The target is a type II toxin-antitoxin system HicB family antitoxin from Betaproteobacteria, possibly a single domain of it.

Target sequence: MVTFMAFVRRQADGSCTVEFPDLPGCVAVAAHPEHAGALAGDELARYLAALTQFGEPIPKPSSNAQLAHDPRRGNAELVAFGIDPRLLGLAHALTYHTL

Starting nanobody (VHH), numbered sequentially along the chain: QVQLQESGGGLVQAGGSLRLSCAASGGIFSTGSMAWFRQAPGKAREFAAGISLRFGKTDYEDSVKGRFTISRDNAKNTMYLQMNSLKPEDTAVYYCAASESALVGALKDGREYIYWGKGTQVTVSS

Here is the predicted structure of the unmutated complex.
């Protein structure tokens, strides 16, 4: 199980953004906050598969403590997303969970 | 906030070339994605070309493949569309679009793009 922390922000229009600071460009936008977890999990899975496809290593996730002070966080909520690394090569049945 | 400004449109004879530019402000350029969509009069907006900036992966609509080339200049936060061998059917308003997401495998889907320019007219005369 590998856990990536995400910055989760509520926008004024009611939408929700999820950004993974360790994975530049891994971003999900949900029109409704109740869909943010699933959309972010899907984007995380596709992004990790792309790293593999392009021969890039999967980075070591930053800790909650490291990200608490990241200038990019602002007022974002920190949320953990877990993914089973043995499933990365399959891409089709990836799962996530929030801690 | 991201703002996109297109330029380089105009009138050109069939067989000619144009280069469109899209300048991005607001810091999206190095890890997101950008694309060109076009809308001919009376038709739906359609994908022309896109690039995932994080991975350098490009995609093209079939009718422009081999004639259009998308490229970028990270230092200027600018994306380009080089359009060669232009046909009257290429006449359209060309829109620059962008997303903060790398859009791996989804570059052609206009619903994935959050930021849009105002468009630039390209007219190809026969």
């Amino acid at each position: 199980m590998v856990t990536f922390m995400a910055f989760v922000r509520r926008q004024a229009d009611g939408s929700c953004t999820v950004e993974f600071p360790d994975l530049p460009g891994c971003v999900a936008v949900a029109a409704h906050p109740e869909h943010a977890g699933a959309l972010a999990g899907d984007e995380l899975a596709r992004y990790l598969a792309a790293l593999t496809q392009f021969g890039e290593p999967i980075p070591k996730p930053s800790s909650n403590a490291q990200l608490a002070h990241d200038p990019r966080r602002g007022n974002a909520e920190l949320v953990a997303f877990g993914i089973d690394p043995r499933l990365l090569g399959l891409a089709h049945a990836l799962t996530y969970h929030t801690l | 906030q991201v703002q996109l400004q297109e330029s380089g449109g105009g009138l050109v004879q069939a067989g000619g070339s144009l280069r469109l530019s899209c300048a991005a402000s607001g810091g999206i350029f190095s890890t997101g994605s950008m694309a060109w969509f076009r809308q001919a009069p009376g038709k739906a907006r359609e994908f022309a070309a896109g690039i995932s900036l994080r991975f350098g992966k490009t995609d093209y609509e079939d009718s422009v493949k081999g004639r259009f080339t998308i490229s970028r200049d990270n230092a200027k936060n600018t994306m380009y569309l080089q359009m060669n061998s232009l046909k009257p059917e290429d006449t359209a308003v060309y829109y620059c679009a962008a997303s903060e997401s790398a859009l791996v495998g989804a570059l052609k889907d206009g619903r994935e793009y959050i930021y849009w320019g105002k468009g630039t007219q390209v007219t190809v005369s026969s």

Every structure and binding outcome described here is a computational prediction, not a measurement.

The first round makes the swap R54H in the binder's CDR2, which is predicted to render it far less potent than its parent, the best design so far. Arg54 forms a salt bridge with the target's Glu56 and a hydrogen bond with its Tyr47. Histidine is shorter and mostly neutral, so it probably cannot replace that charge pair, and the variant has no reliable modelled placement.

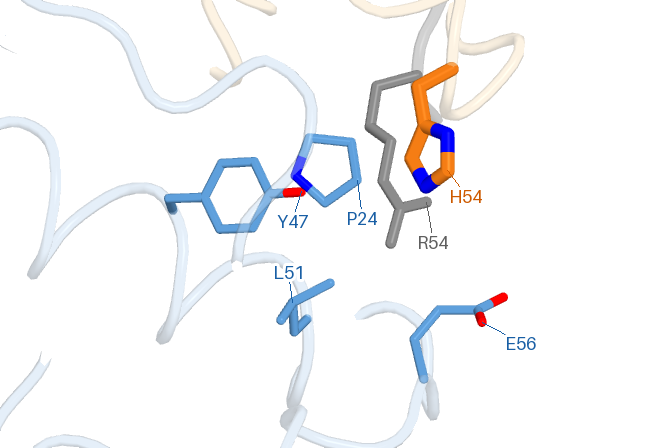
R54H is shown with target Pro24, Tyr47, Leu51 and Glu56, with the old side chain gray, the new one orange and target residues blue. Here and below, any dashes link polar atoms that lie close in one sampled model; only those that persist from model to model count as bonds in the text.

Following A102N in CDR3, the target is expected to be bound far worse than by the parent. The binder's Ala102 makes a backbone-to-backbone hydrogen bond with the target's Gly25. So close an approach may leave little room for asparagine, though the variant's position is too uncertain to tell.

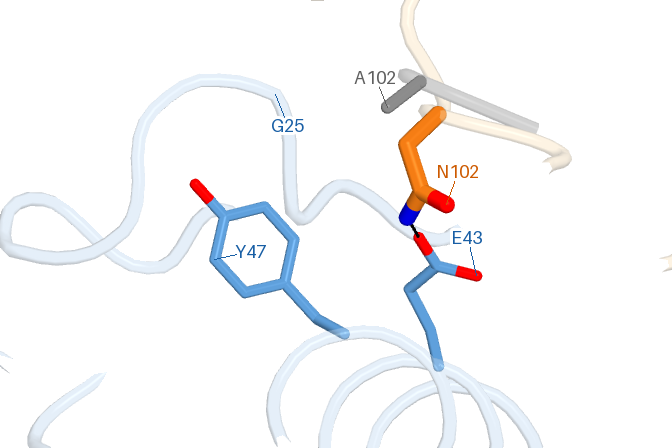
A102N is shown with target Gly25, Glu43 and Tyr47.

The next round combines F55V, S101Y and A102V, and the variant is computed to bind far more weakly. In the parent, Phe55 of CDR2 rests on Tyr47, Ala50, Leu51 and Phe54 of a target helix, while Ser101 hydrogen-bonds to the target's Glu43 and Val27 backbone. The swaps shrink a hydrophobic anchor and enlarge two small CDR3 residues. No dependable complex emerges, and their effects cannot be separated.

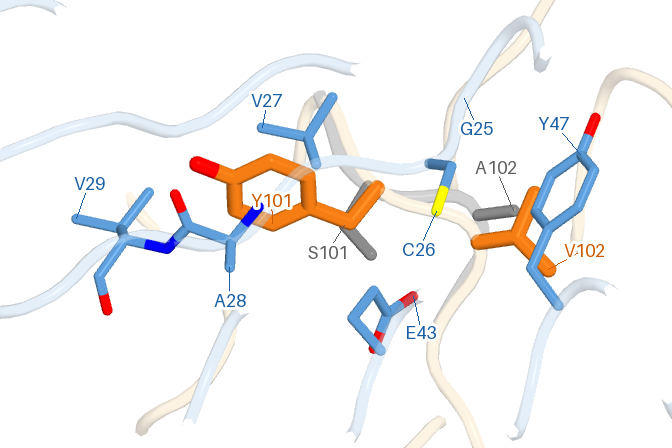
S101Y and A102V, laid onto the parent's pose, are shown with target Gly25, Val27, Glu43 and Tyr47.

Judged against the parent, A102G confers greatly diminished predicted binding. Glycine could still make the backbone bond to the target's Gly25, yet the binder finds no convincing position. Losing the methyl group may loosen the loop or leave a gap, so smaller is not automatically safer.

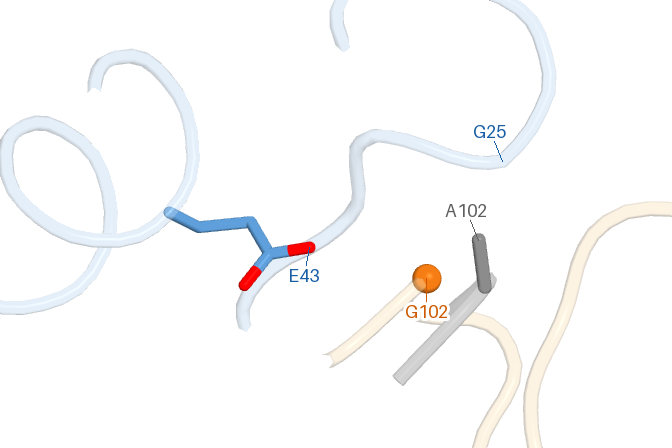
A102G is shown with target Gly25 and Glu43.

With R54Y, modelled engagement with the target fades sharply. Tyrosine can donate a hydrogen bond but has no positive charge to offer the target's Glu56, and the placement is again unreliable. The starting design remains the parent.

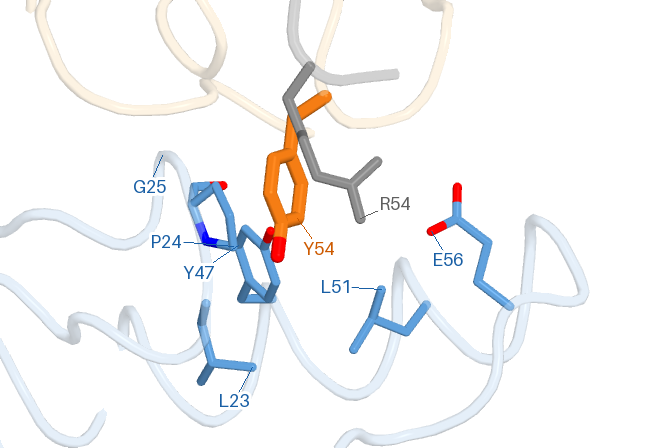
R54Y, laid onto the parent's pose, is shown with target Pro24, Tyr47, Leu51 and Glu56.

Together, K57R, L103F and E112D are predicted to make the binder less potent. Arg57 lies against the target's Phe54 as lysine did. Phe103 loses leucine's faint contact with the target's Glu43, and position 112 has no lasting contact with either acid. These small differences do not explain the decline.

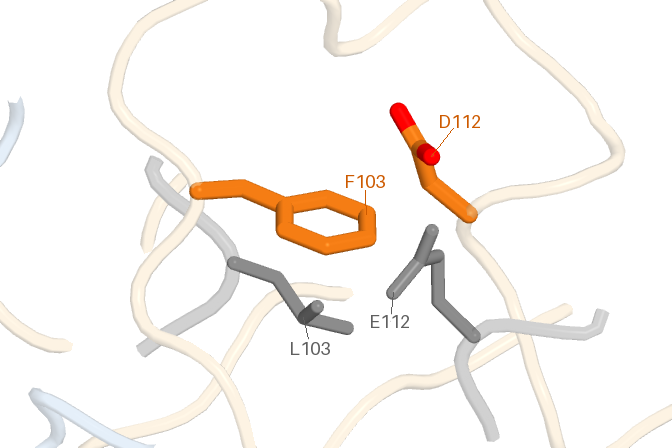
L103F and E112D are shown with no target residue near enough to draw.

Following E100K, L103F and G105D, all in CDR3, the target is expected to be bound better than by the parent. Lys100 lies against the target's Val27, which glutamate only grazed. Phe103 settles on the target's Arg46, and Asp105 brushes its Gln53. Elsewhere, the binder's Val104 reaches target Phe54, and its Glu112 forms a salt bridge with Arg46. Removing an acid near the target's acidic Glu43 may help, but no swap can be credited alone. This variant becomes the parent.

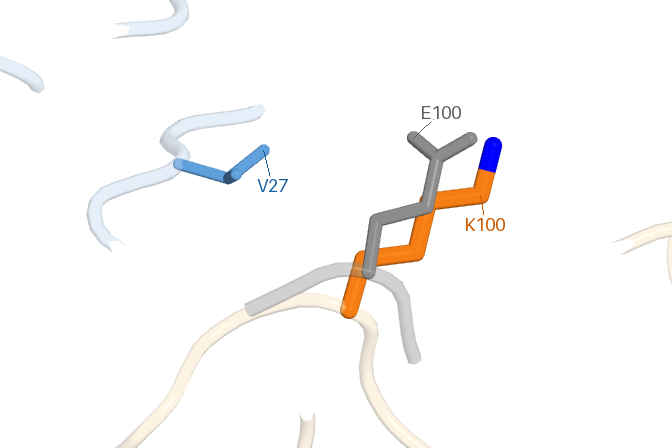
E100K is shown with target Val27.

The variant carrying K57S, A102S and F103V is computed to bind far more weakly than this parent. Ser57 loses lysine's contact with the target's Phe54, probably because it is too short. Ser102 adds a hydrogen bond to the target's Gly25 backbone, and Val103 touches its Arg46 and Tyr47. Arg46 trades the binder's Glu112 for Asp105 as its partner. The new contacts evidently do not offset the losses.

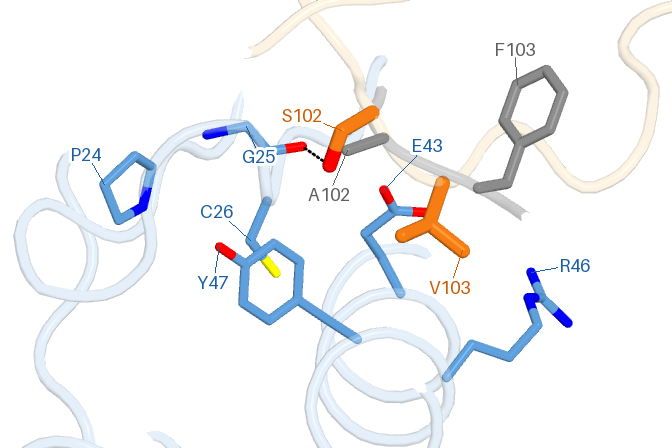
A102S and F103V are shown with target Gly25, Glu43, Arg46 and Tyr47.

Judged against the parent, Y113N confers improved predicted binding. Tyr113 in CDR3 had no steady contact, and asparagine only skims the target's Val29, so the benefit is probably indirect. The binder's Phe103 now also covers target Tyr47 and Ala50, and Asp105 replaces Glu112 in pairing with Arg46. Meanwhile, Ser101 loses its bond to target Glu43, and Val104 leaves target Phe54. The loop appears to reseat itself, and Y113N is carried forward.

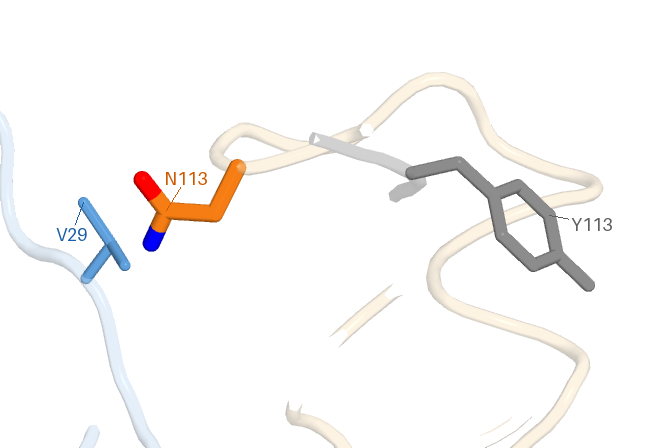
Y113N is shown with target Val29, with the old binder laid onto the new pose.

With T31G, F103L and D105A, modelled engagement falls steeply. Thr31 in CDR1 rested on the target's Pro24, which glycine hardly reaches. Leu103 keeps target Arg46 and meets Leu99 but gives up Tyr47 and Ala50, while Ala105 cannot form the salt bridge to Arg46. The binder's Ser101 and Arg111 gain polar contacts with target Glu43, apparently without making up the difference.

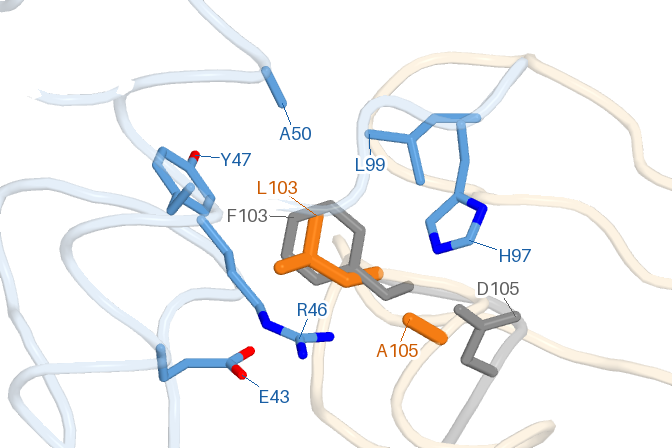
F103L and D105A are shown with target Glu43, Arg46, Tyr47, Ala50 and Leu99.

R54W is predicted to render the binder far less potent than the parent. Tryptophan keeps a hydrogen bond to the target's Tyr47 and leans on its Pro24, but the salt bridge to Glu56 is gone. Together with histidine and tyrosine, this suggests that arginine's charge and reach matter more than the hydrogen bond alone.

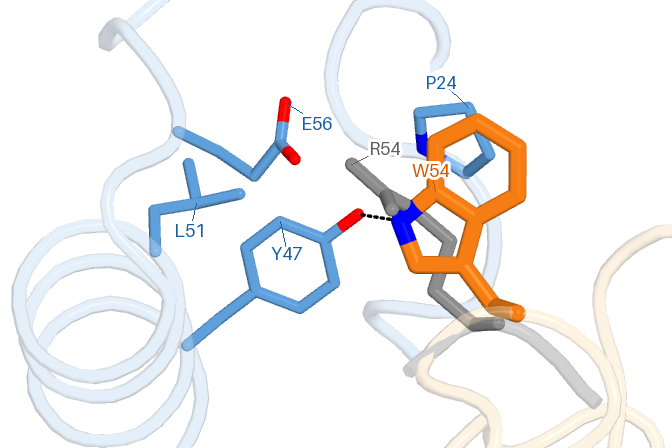
R54W is shown with target Pro24, Tyr47, Leu51 and Glu56.

Following S101D, F103L and R111F, the target is expected to be bound far worse. Asp101 places a negative charge beside the target's Glu43, a plausible source of repulsion. Leu103 retains only target Arg46. Phe111 removes the binder arginine's like-charge approach to Arg46 but makes no lasting contact of its own.

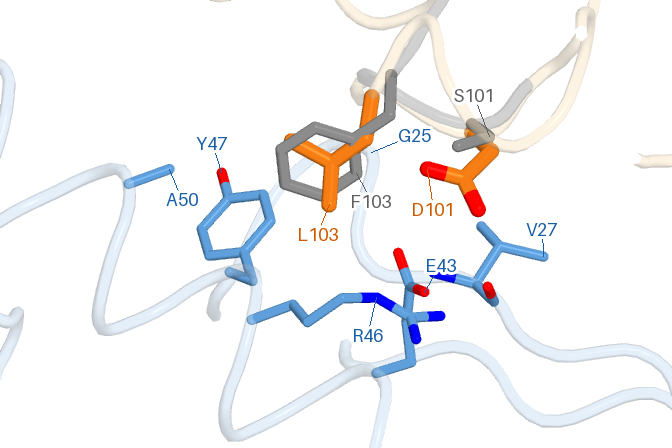
F103L and S101D are shown with target Gly25, Val27, Glu43 and Arg46.

Tested alone, A102S gives a variant computed to bind more weakly than the parent. Serine keeps the backbone bond and close fit to the target's Gly25 and adds another hydrogen bond there, yet the binder's Lys57 loses target Phe54. Even an added hydroxyl may shift the fit. Given asparagine and glycine too, alanine seems the best-matched size.

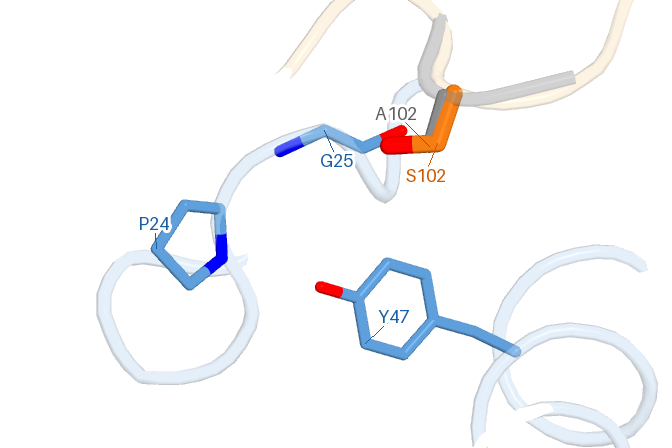
A102S is shown with target Pro24, Gly25 and Tyr47.

Judged against the parent, F103L alone confers improved predicted binding. Leucine touches only the target's Arg46, giving up Tyr47 and Ala50, and the binder's Asp105 loses its salt bridge. In exchange, the binder's Arg111 pairs with target Glu43 and lies along Arg46, while Phe55 extends to target Glu56. The smaller side chain may let its neighbors seat better. This return to the original leucine is kept, and it suggests that the companion swaps caused the two earlier declines involving F103L.

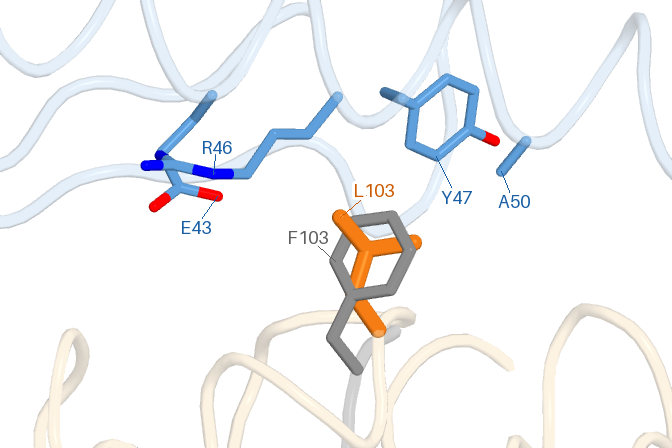
F103L is shown with target Glu43, Arg46, Tyr47 and Ala50.

With S101T, modelled engagement fades. Threonine grazes the target's Gly25 and Val27 as serine did, and now Glu43 too. However, the binder's Phe55 loses target Ala50, and its Glu112 loses target Val27. The extra methyl group may nudge the binder out of register.

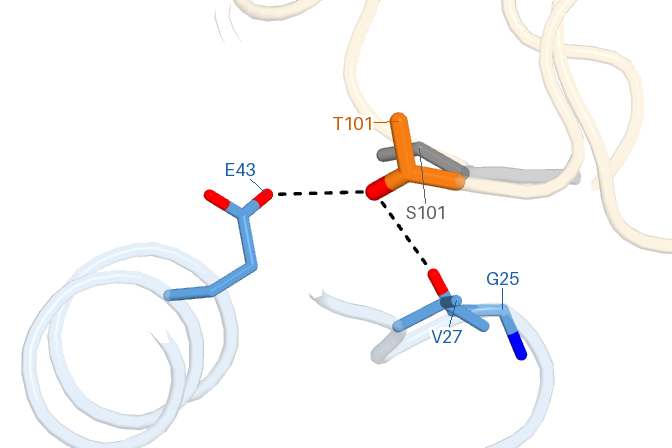
S101T is shown with target Gly25, Val27 and Glu43.

R54I, F55Y and R111K together are predicted to make the binder far less potent. Ile54 touches the target's Pro24 but forfeits the bonds to Tyr47 and Glu56. Tyr55 hydrogen-bonds to target Tyr47 and loses Ala50, while Lys111 gives up the salt bridge with target Glu43. The binder's Asp109 gains a pairing with target Arg46. Losing Arg54 was costly in every single swap, so the other two changes cannot be judged here.

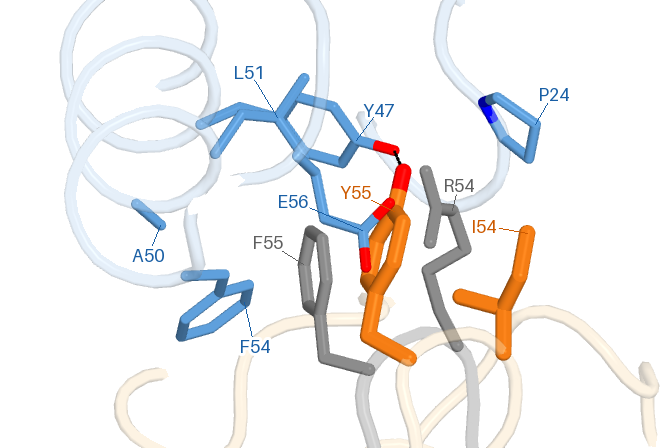
F55Y and R54I are shown with target Pro24, Tyr47, Ala50, Phe54 and Glu56.

Following L103I, the target is expected to be bound far worse than by the parent. Isoleucine still touches the target's Arg46, but the binder's Arg111 no longer lies along that residue, and Phe55 loses target Glu56. Branching nearer the backbone may disturb the loop, although the contact changes look modest for so large a drop.

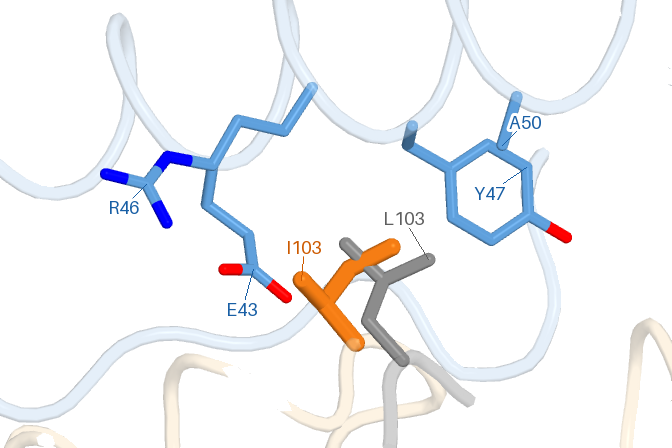
L103I is shown with target Glu43, Arg46, Tyr47 and Ala50.

The best design overall carries E100K, G105D and Y113N, with position 103 back at leucine. It is predicted to bind far better than the starting nanobody, and its interface is modelled with confidence.

Final sequence: QVQLQESGGGLVQAGGSLRLSCAASGGIFSTGSMAWFRQAPGKAREFAAGISLRFGKTDYEDSVKGRFTISRDNAKNTMYLQMNSLKPEDTAVYYCAASKSALVDALKDGRENIYWGKGTQVTVSS

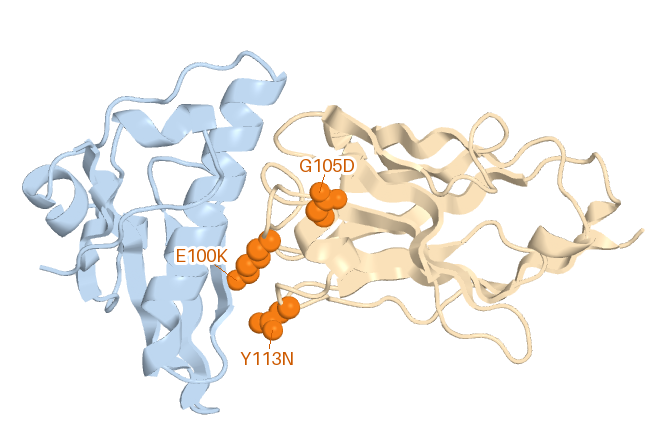
The final complex is shown with the target pale blue, the binder pale orange and side chains that differ from the start as orange spheres.

The predictions favor a binder that covers the target's hydrophobic helix face and pairs with the acids on either side. In CDR2, that means Phe55 over target Tyr47, Ala50, Leu51 and Phe54, a long side chain such as Lys57 against target Phe54, and Arg54 reaching target Glu56 and Tyr47. Thr31 in CDR1 supplies contact with target Pro24.

In CDR3, the predictions favor a small Ser101, Ala102 fitted against target Gly25, and leucine rather than phenylalanine or isoleucine at 103 against target Arg46. Arg111 pairs with target Glu43 despite the like charge of Arg46 nearby, and Glu112 lies along the target strand at Val27 and Val29, bonding to the Val29 backbone. Lys100, Asp105 and Asn113 are not among the main final contacts and may act by shaping the loop.

The predictions disfavor an uncharged residue at binder position 54, any of the tested departures from alanine at 102, and extra bulk or, probably, negative charge at 101. An added hydrogen bond or a wider local contact is not enough if the binder's other anchors slip.